The starting design is a 92-residue helical minibinder that rests its first and fourth helices against the strands and loops of its target, a BON domain-containing protein from Sinorhizobium. All structures and outcomes here are computed, so each statement about binding is a prediction from a model, not a measurement.

Target: MSDTSNIFHVFPKKTKKRSEEPDIETAVTQALSSTGALDASYVFVTADGAEVTLAGWVHTRREIATAIDIACSVSGVRAVRNELSLD

Starting design: SPAKRVANVIRMFEYIYLSAKGRLPLLKEIIDRARRRARGERASEVLEELRDDAEDIIREAERKGLTRLARKAKHLLSFINRTLRKVRAEES

The two are predicted to dock like this:
Amino acid sequence: MSDTSNIFHVFPKKTKKRSEEPDIETAVTQALSSTGALDASYVFVTADGAEVTLAGWVHTRREIATAIDIACSVSGVRAVRNELSLD
Amino acid sequence: SPAKRVANVIRMFEYIYLSAKGRLPLLKEIIDRARRRARGERASEVLEELRDDAEDIIREAERKGLTRLARKAKHLLSFINRTLRKVRAEES
């Protein structure tokens, strides 16, 4: 059963229409890996359209919040489903 | 890509293997076998075997009272099921 407390919606923003941009799944993965604000080694991203799901493990609840914020900031993402667990 | 999705699942098994510190010895064989199969077999078939493997790990961890490891393996199983749906759609 879906749990809407794990879904974070993104305000509509200008979208880029360049066909050569990485798909959303890749873009979120890269954003999480490049941040330095969390250990993304075991964070895995799945996209279905404009909704991304974050799965895997992080060390702290702050890292969960950070991962969600970063995913929400990526162009083209309209919703983030949190399936991250603490260690 | 289906290959990347299999690799991600294998990395989750590796995470649990490192956490288990030898208490779940089948994990090494599961990981080694999955890496071999991923080089030549259909991603959905490799994932279906990994799903069965994750269920075996859950049962072993529960039998041994390794509650945190069992929880991690259940999280992995859920991820495998989501991954399978994605891969099957990509293969069709």
């Amino acid at each position: 059963m879906s749990d809407t407390s794990n879904i974070f919606h993104v305000f509509p923003k200008k979208t880029k229409k360049r066909s050569e941009e990485p798909d959303i799944e890749t873009a979120v993965t890269q954003a999480l890996s490049s941040t330095g604000a969390l250990d993304a080694s075991y964070v895995f991203v799945t996209a279905d359209g404009a909704e991304v799901t974050l799965a895997g493990w992080v060390h702290t609840r702050r890292e969960i919040a950070t991962a969600i914020d970063i995913a929400c900031s990526v162009s083209g993402v309209r919703a983030v489903r949190n399936e991250l667990s603490l260690d | 890509s289906p290959a990347k999705r299999v690799a991600n699942v294998i990395r989750m098994f590796e995470y649990i293997y490192l956490s288990a510190k030898g208490r779940l010895p089948l994990l090494k064989e599961i990981i080694d076998r999955a890496r071999r199969r991923a080089r030549g077999e259909r991603a959905s078939e490799v994932l279906e075997e990994l799903r069965d493997d994750a269920e075996d790990i859950i049962r072993e961890a529960e039998r041994k009272g390794l509650t945190r490891l069992a929880r991690k393996a259940k999280h992995l199983l859920s991820f495998i099921n989501r991954t399978l749906r994605k891969v099957r759609a990509e293969e069709s």

On binder helix 1, N8, R11 and M12 lie against target F44, while M12, Y15 and I16 cover target W57. Y15 also meets target Y42 and hydrogen-bonds to D87. R11 bonds to the backbone of target S41, and R5 forms a salt bridge with target E25.

On helix 4, K72 and H75 flank target W57, with K72 also pairing with target D87. F79 sits on target F44 and A55, R82 pairs with target E83, and K86 reaches target T46 and A47.

Each design below mutates the parent, the best binder so far, and is compared with it. Mutations always refer to the binder.

## Design 1: positions 11, 75 and 82

What happens when R11L on helix 1 joins H75L and R82Y on helix 4?

Prediction: The design is predicted to bind much more weakly. In the parent, R11 and H75 bond to the target backbone at S41 and G56, and R82 pairs with target E83. Leucine side chains cannot hydrogen-bond and tyrosine lacks the charge, but no reliable pose emerges to show which loss matters.

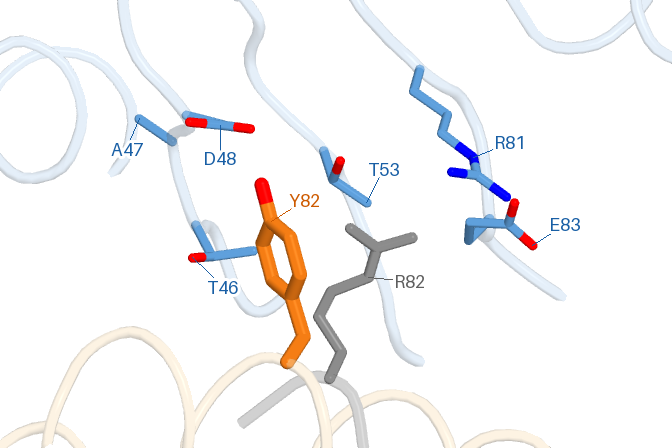
R82Y near target T46, T53, R81 and E83, with the old side chain gray, the new one orange and target residues blue. The close-ups each come from a single predicted structure, whose polar contacts are dashed; the discussion ignores those that don't recur across predictions.

## Design 2: positions 52, 75 and 78

How does the binder fare with D52E on helix 3 and H75S and S78R on helix 4?

Prediction: It is predicted to bind more tightly and becomes the parent. S75 gives up histidine's bond to target G56 and only grazes W57 and S85. R78 newly brushes target E83, a plausible charge match, while position 52 stays off the interface. These light contacts do not clearly explain the gain.

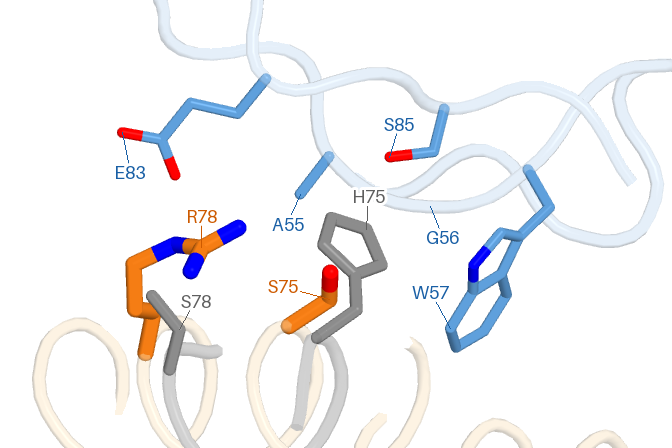
H75S and S78R with target G56, W57, E83 and S85.

## Design 3: positions 11, 78 and 82

What follows from exchanging arginines through R11Q, R78N and R82F?

Prediction: Much weaker binding is expected. Q11 stays on target F44 but loses the bond to S41, and N78 still skims target E83. F82 lies against target T53 and R81 without arginine's salt bridge to E83. New hydrogen bonds from binder R68 and S75 apparently do not compensate.

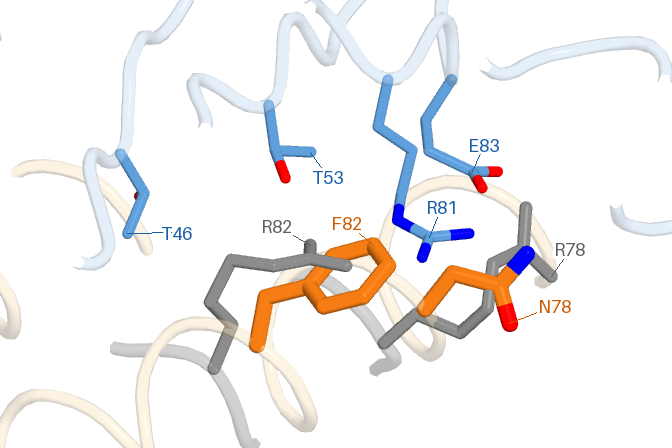
R82F and R78N with target T46, T53, R81 and E83.

## Design 4: positions 15 and 79

What is the effect of Y15V on helix 1 with F79L on helix 4?

Prediction: This pair is predicted to bind far more weakly, and its placement is uncertain. The parent's rings cover target Y42 and W57 (from Y15) and F44 and A55 (from F79). Smaller aliphatic side chains probably cannot fill the same space.

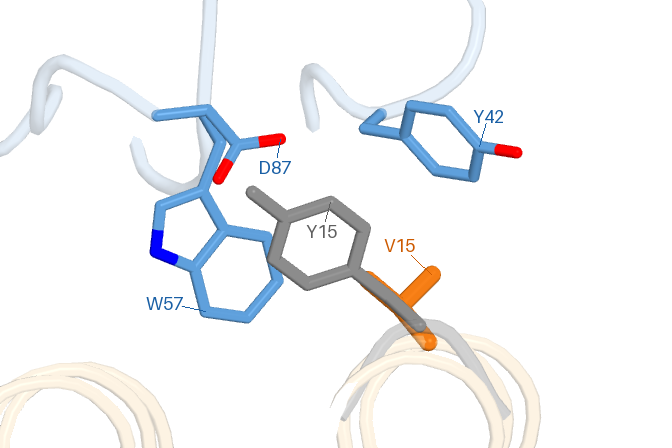
Y15V with target Y42, W57 and D87.

## Design 5: position 86

What does K86L do near the end of helix 4?

Prediction: The mutant is predicted to bind more tightly and is carried forward. Leucine loses lysine's bond to the backbone of target A47 but stays against T46, whose methyl group may suit a nonpolar neighbor. Binder F79 now reaches T46 too, and binder R85 gains a salt bridge with target D48.

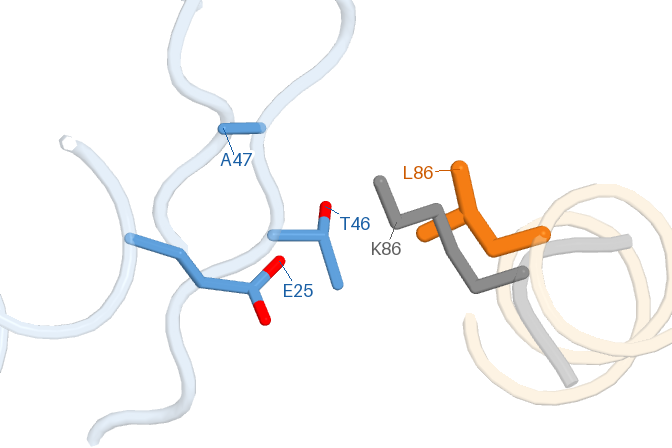
K86L with target E25, T46 and A47.

## Design 6: positions 12, 15 and 78

How do M12I and Y15K on helix 1 combine with R78N?

Prediction: Together they are predicted to bind much more weakly. I12 keeps target F44 but loses W57. K15 leaves target W57 and D87 for S41 and F44, while still touching Y42. Binder N8 and R11 lose their contacts, and N78 makes no lasting one. Uncovering W57 is a likely cost.

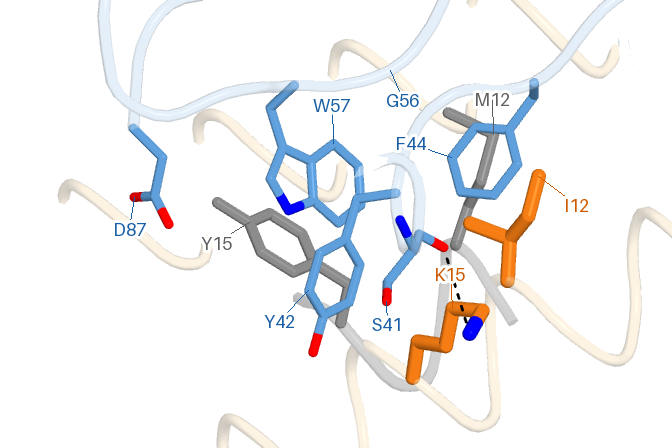
Y15K and M12I with target S41, Y42, F44, W57 and D87.

## Design 7: positions 8 and 16

What if N8M and I16M put methionines on helix 1?

Prediction: The model expects the binder to hold far more weakly. It adopts a different pose, with position 8 moving from target F44 to A55, G56 and W57, and position 16 leaving W57. Added hydrophobic length does not preserve the fit here.

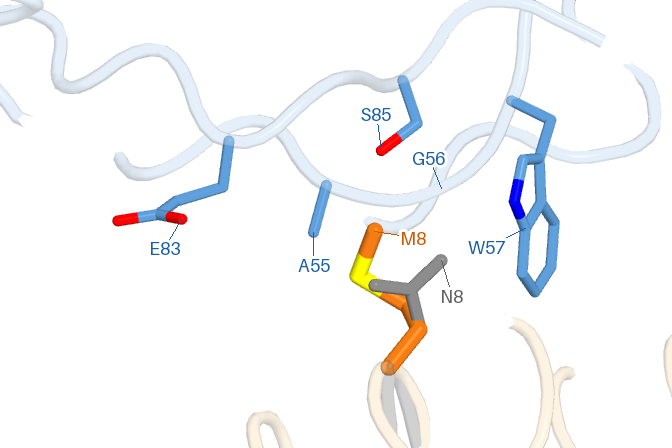
N8M with target A55, G56 and W57, the old binder laid onto the new pose.

## Design 8: position 79

How does F79I alone affect helix 4's fit?

Prediction: The design is predicted to bind much more weakly. Phenylalanine spans target F44, T46 and A55, whereas isoleucine reaches only A55. The pose shifts, breaking the links from binder R11, R82 and R85 to target S41, E83 and D48. The broad ring appears to seat the whole binder.

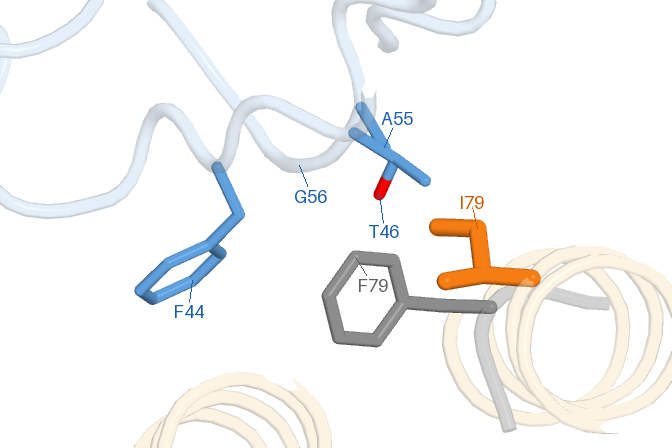
F79I with target F44, T46 and A55.

## Design 9: positions 8, 72 and 78

What comes of rearranging charges with N8R, K72D and R78M?

Prediction: Binding is predicted to be far weaker, with no dependable pose. D72 puts a negative charge where lysine paired with target D87, so repulsion is plausible. R8 may also crowd target F44, and M78 removes a positive charge near target E83.

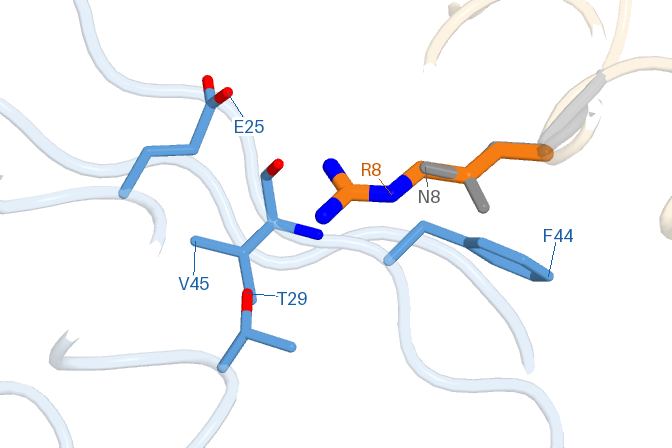
N8R with target E25, T29, F44 and V45, the variant laid onto the earlier design's pose.

## Design 10: positions 12, 51 and 86

What results from M12F, R51A on helix 3 and the reversion L86K?

Prediction: This design is predicted to bind more weakly. F12 touches target F44 and W57 as methionine does, but binder N8, Y15 and F79 lose packing on target F44, D87 and A55, respectively. Position 51 remains off the interface. K86 trades target T46 for the A47 backbone, and undoing design 5 probably contributes.

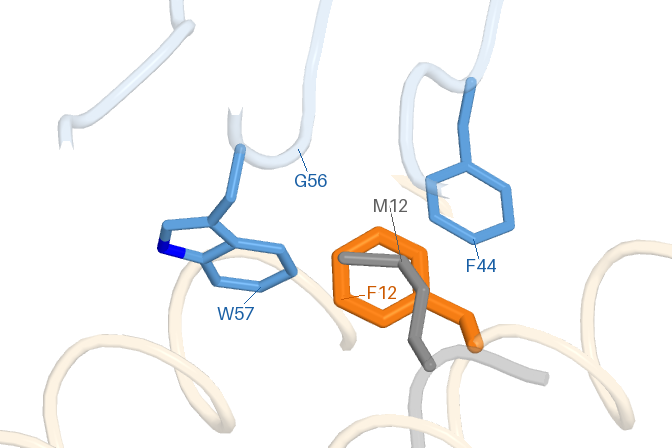
M12F with target F44, G56 and W57.

## Design 11: position 86

What happens when L86E places an acid on helix 4?

Prediction: The mutant is predicted to bind much more weakly. Glutamate loses leucine's contact with target T46 and sits near target E25, where like charges probably repel. The salt bridge between binder R85 and target D48 also disappears.

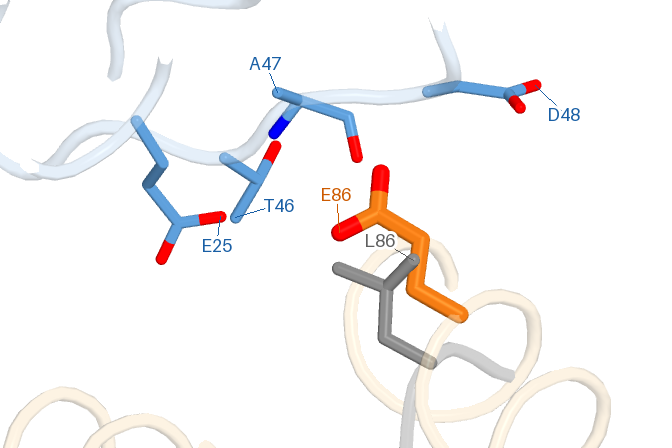
L86E with target E25, T46, A47 and D48.

## Design 12: positions 12, 15 and 68

How do M12L and Y15N fare alongside R68T on helix 4?

Prediction: The combination is expected to bind more weakly. L12 keeps target F44 and W57 and adds Y42. N15 still meets target Y42 and W57, hydrogen-bonding to the latter, but loses D87. T68 drops arginine's bond to the D87 backbone. Losing the ring and these bonds may outweigh the new contacts.

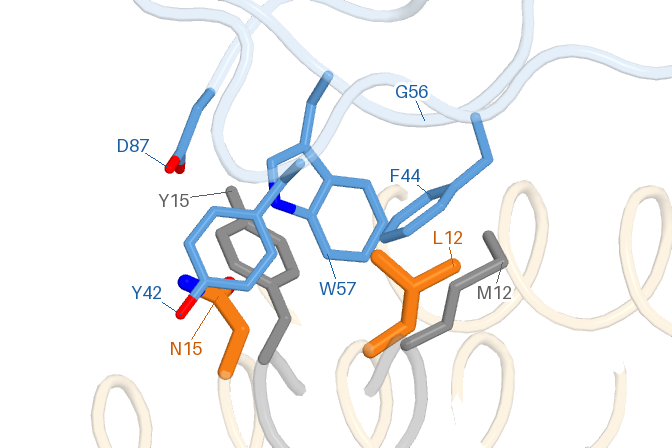
Y15N and M12L with target Y42, F44, W57 and D87.

## Design 13: positions 12, 41 and 78

What does M12F do together with R78S and the loop mutation E41G?

Prediction: Far weaker binding is predicted. Position 41 stays clear of the target, and S78 still grazes target E83. F12 keeps target F44 and W57, but binder N8, I16 and F79 lose target F44, W57 and A55, respectively. As in design 10, the rigid ring may displace its neighbors.

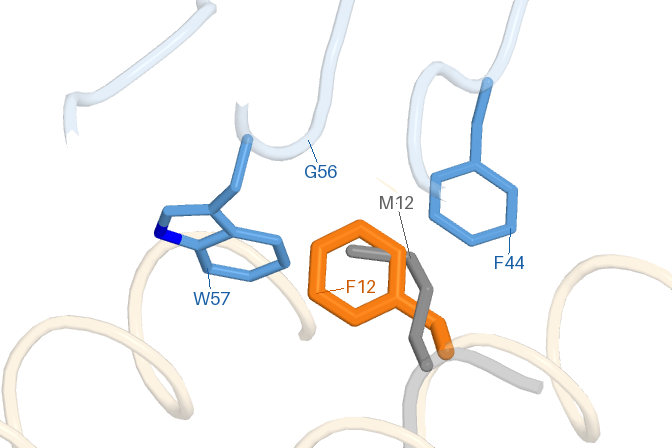
M12F with target F44, G56 and W57.

## Design 14: positions 19 and 39

What is the effect of S19K on helix 1 and R39E on helix 2?

Prediction: The design is predicted to bind more tightly and becomes the new parent. Serine has no stable contact, but the longer lysine forms a salt bridge with target D87. Position 39 stays off the interface, so K19 is the likelier contributor, though it is not tested alone. Binder Y15 stops packing on D87, and binder R85 loses target D48.

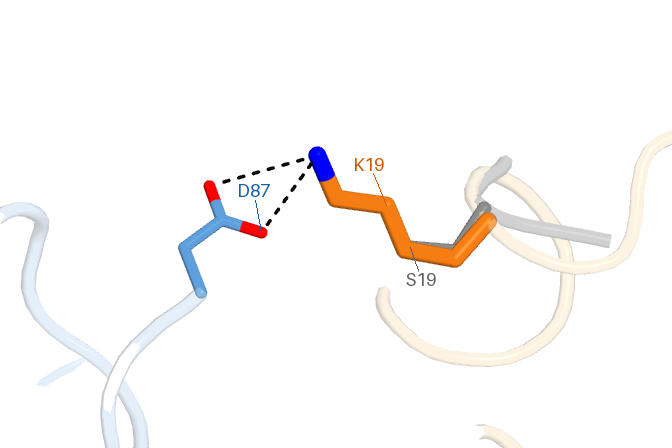
S19K with target D87.

## Design 15: position 72

What changes with the conservative mutation K72R on helix 4?

Prediction: It is predicted to bind about as tightly, so the parent stays. Arginine keeps lysine's contact with target W57 and forms a salt bridge with D87, while binder K19 loses its own. The acid seems simply to swap partners.

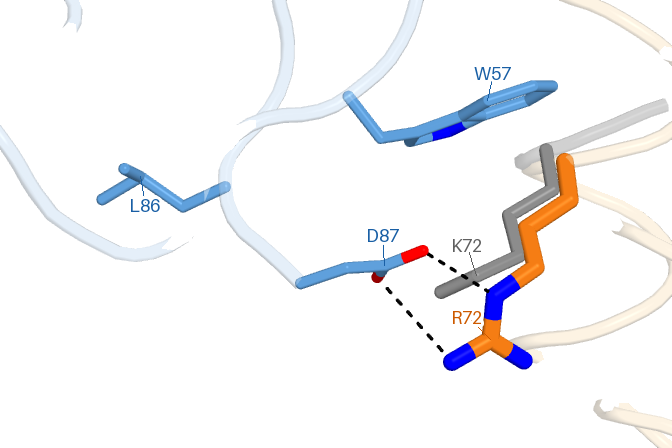
K72R with target W57, L86 and D87.

## Design 16: positions 11, 15 and 86

How does the binder respond to the nonpolar set R11M, Y15F and L86F?

Prediction: Predicted binding is essentially unchanged, and the parent is retained. M11 keeps target F44 without the bond to S41. F15 covers target Y42 and W57 and touches D87 without hydrogen-bonding. F86 extends from target T46 to A47 and D48. These hydrogen bonds seem dispensable when the packing is maintained.

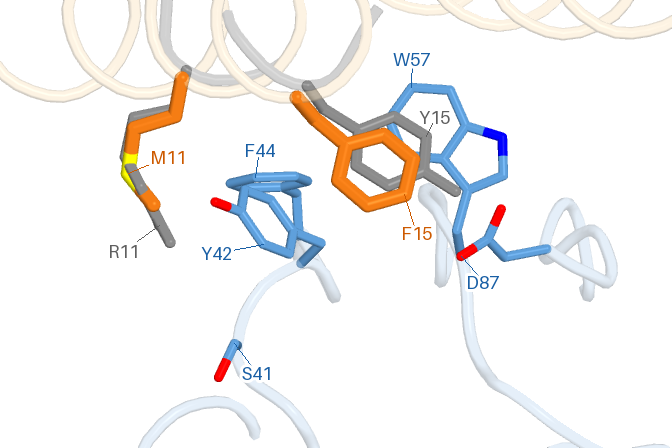
Y15F and R11M with target S41, Y42, F44, W57 and D87.

## Design 17: positions 8, 72 and 82

What if N8L, K72M and R82L replace polar side chains?

Prediction: The binder is predicted to hold much more weakly. L8 and M72 keep target F44 and W57, respectively. L82 touches target T53 but loses arginine's hydrogen bond to it and the salt bridge with E83. Binder F79 also leaves target F44. Either loss could outweigh the new polar links from binder R5 and R68.

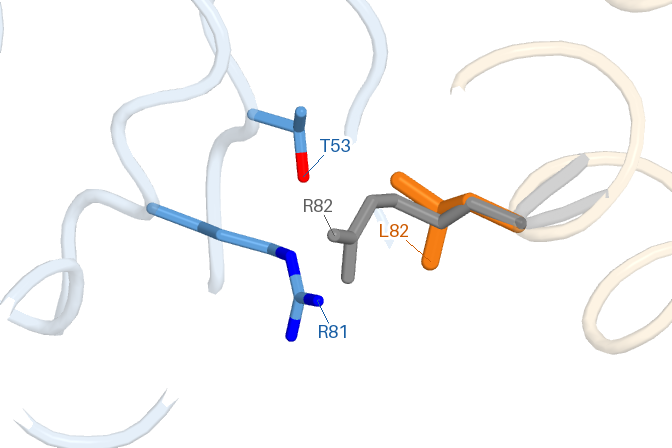
R82L with target T53 and R81, the old binder laid onto the new pose.

## Design 18: positions 8 and 78

What follows from N8E on helix 1 with R78S on helix 4?

Prediction: The design is expected to bind about as tightly as the parent, which remains in place. E8 rests on target F44 as asparagine does, and S78 replaces arginine's packing on target E83 with a hydrogen bond. Position 78 apparently need not be positive.

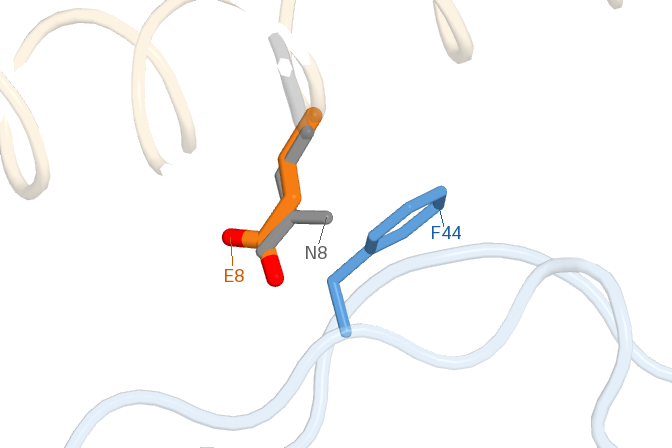
N8E with target F44.

## Design 19: positions 15 and 82

How do Y15M and R82H fare together?

Prediction: They are predicted to bind far more weakly. M15 keeps target Y42 but trades W57 and D87 for F44. H82 retains the bond to target T53 without the salt bridge to E83. Binder N8 and F79 lose target F44, and binder R11 loses S41. Either mutation could be responsible.

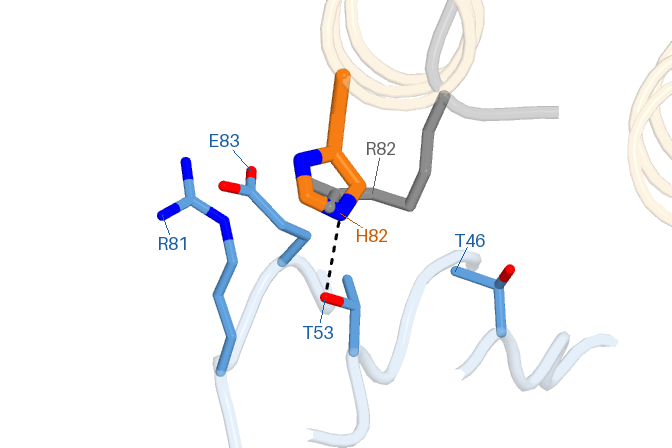
R82H with target T46, T53, R81 and E83.

## What the target wants

The best binder is design 14, which carries S19K, R39E, D52E, H75S, S78R and K86L. It has a confidently modelled interface and is predicted to bind much more tightly than the start.

Final design: SPAKRVANVIRMFEYIYLKAKGRLPLLKEIIDRARRRAEGERASEVLEELREDAEDIIREAERKGLTRLARKAKSLLRFINRTLRLVRAEES

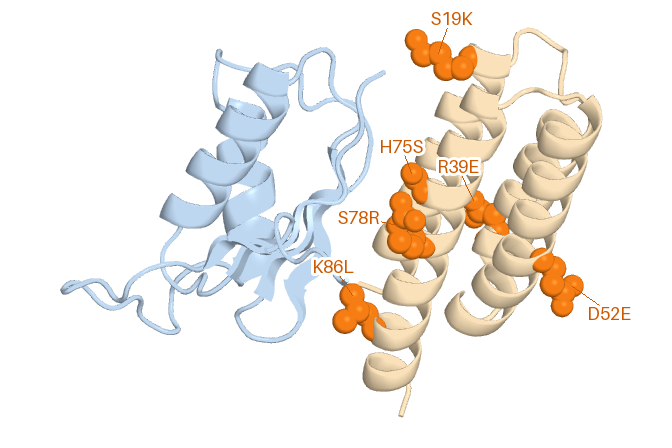
The final complex, target pale blue and binder pale orange, with side chains that differ from the start as orange spheres.

The predictions favor close packing over target Y42, F44, W57 and A55. On the binder, that means phenylalanine at 79, tyrosine or phenylalanine at 15, and the flexible M12 beside I16. Leucine suits position 86 against target T46, with phenylalanine tolerated in combination.

Around this core, the predictions favor positive side chains facing target acids: R5 toward E25, R82 toward E83, and K19 or R72 toward D87. Every design that replaces R82 is predicted to bind much more weakly, although each carries other mutations too. Positions 8, 11 and 78 accept some alternatives, and serine serves at 75.

The clearest things to avoid are isoleucine at 79 and glutamate at 86, each tested alone. Designs with several mutations also argue against losing the ring at 15, adding one at 12, or placing an acid at 72.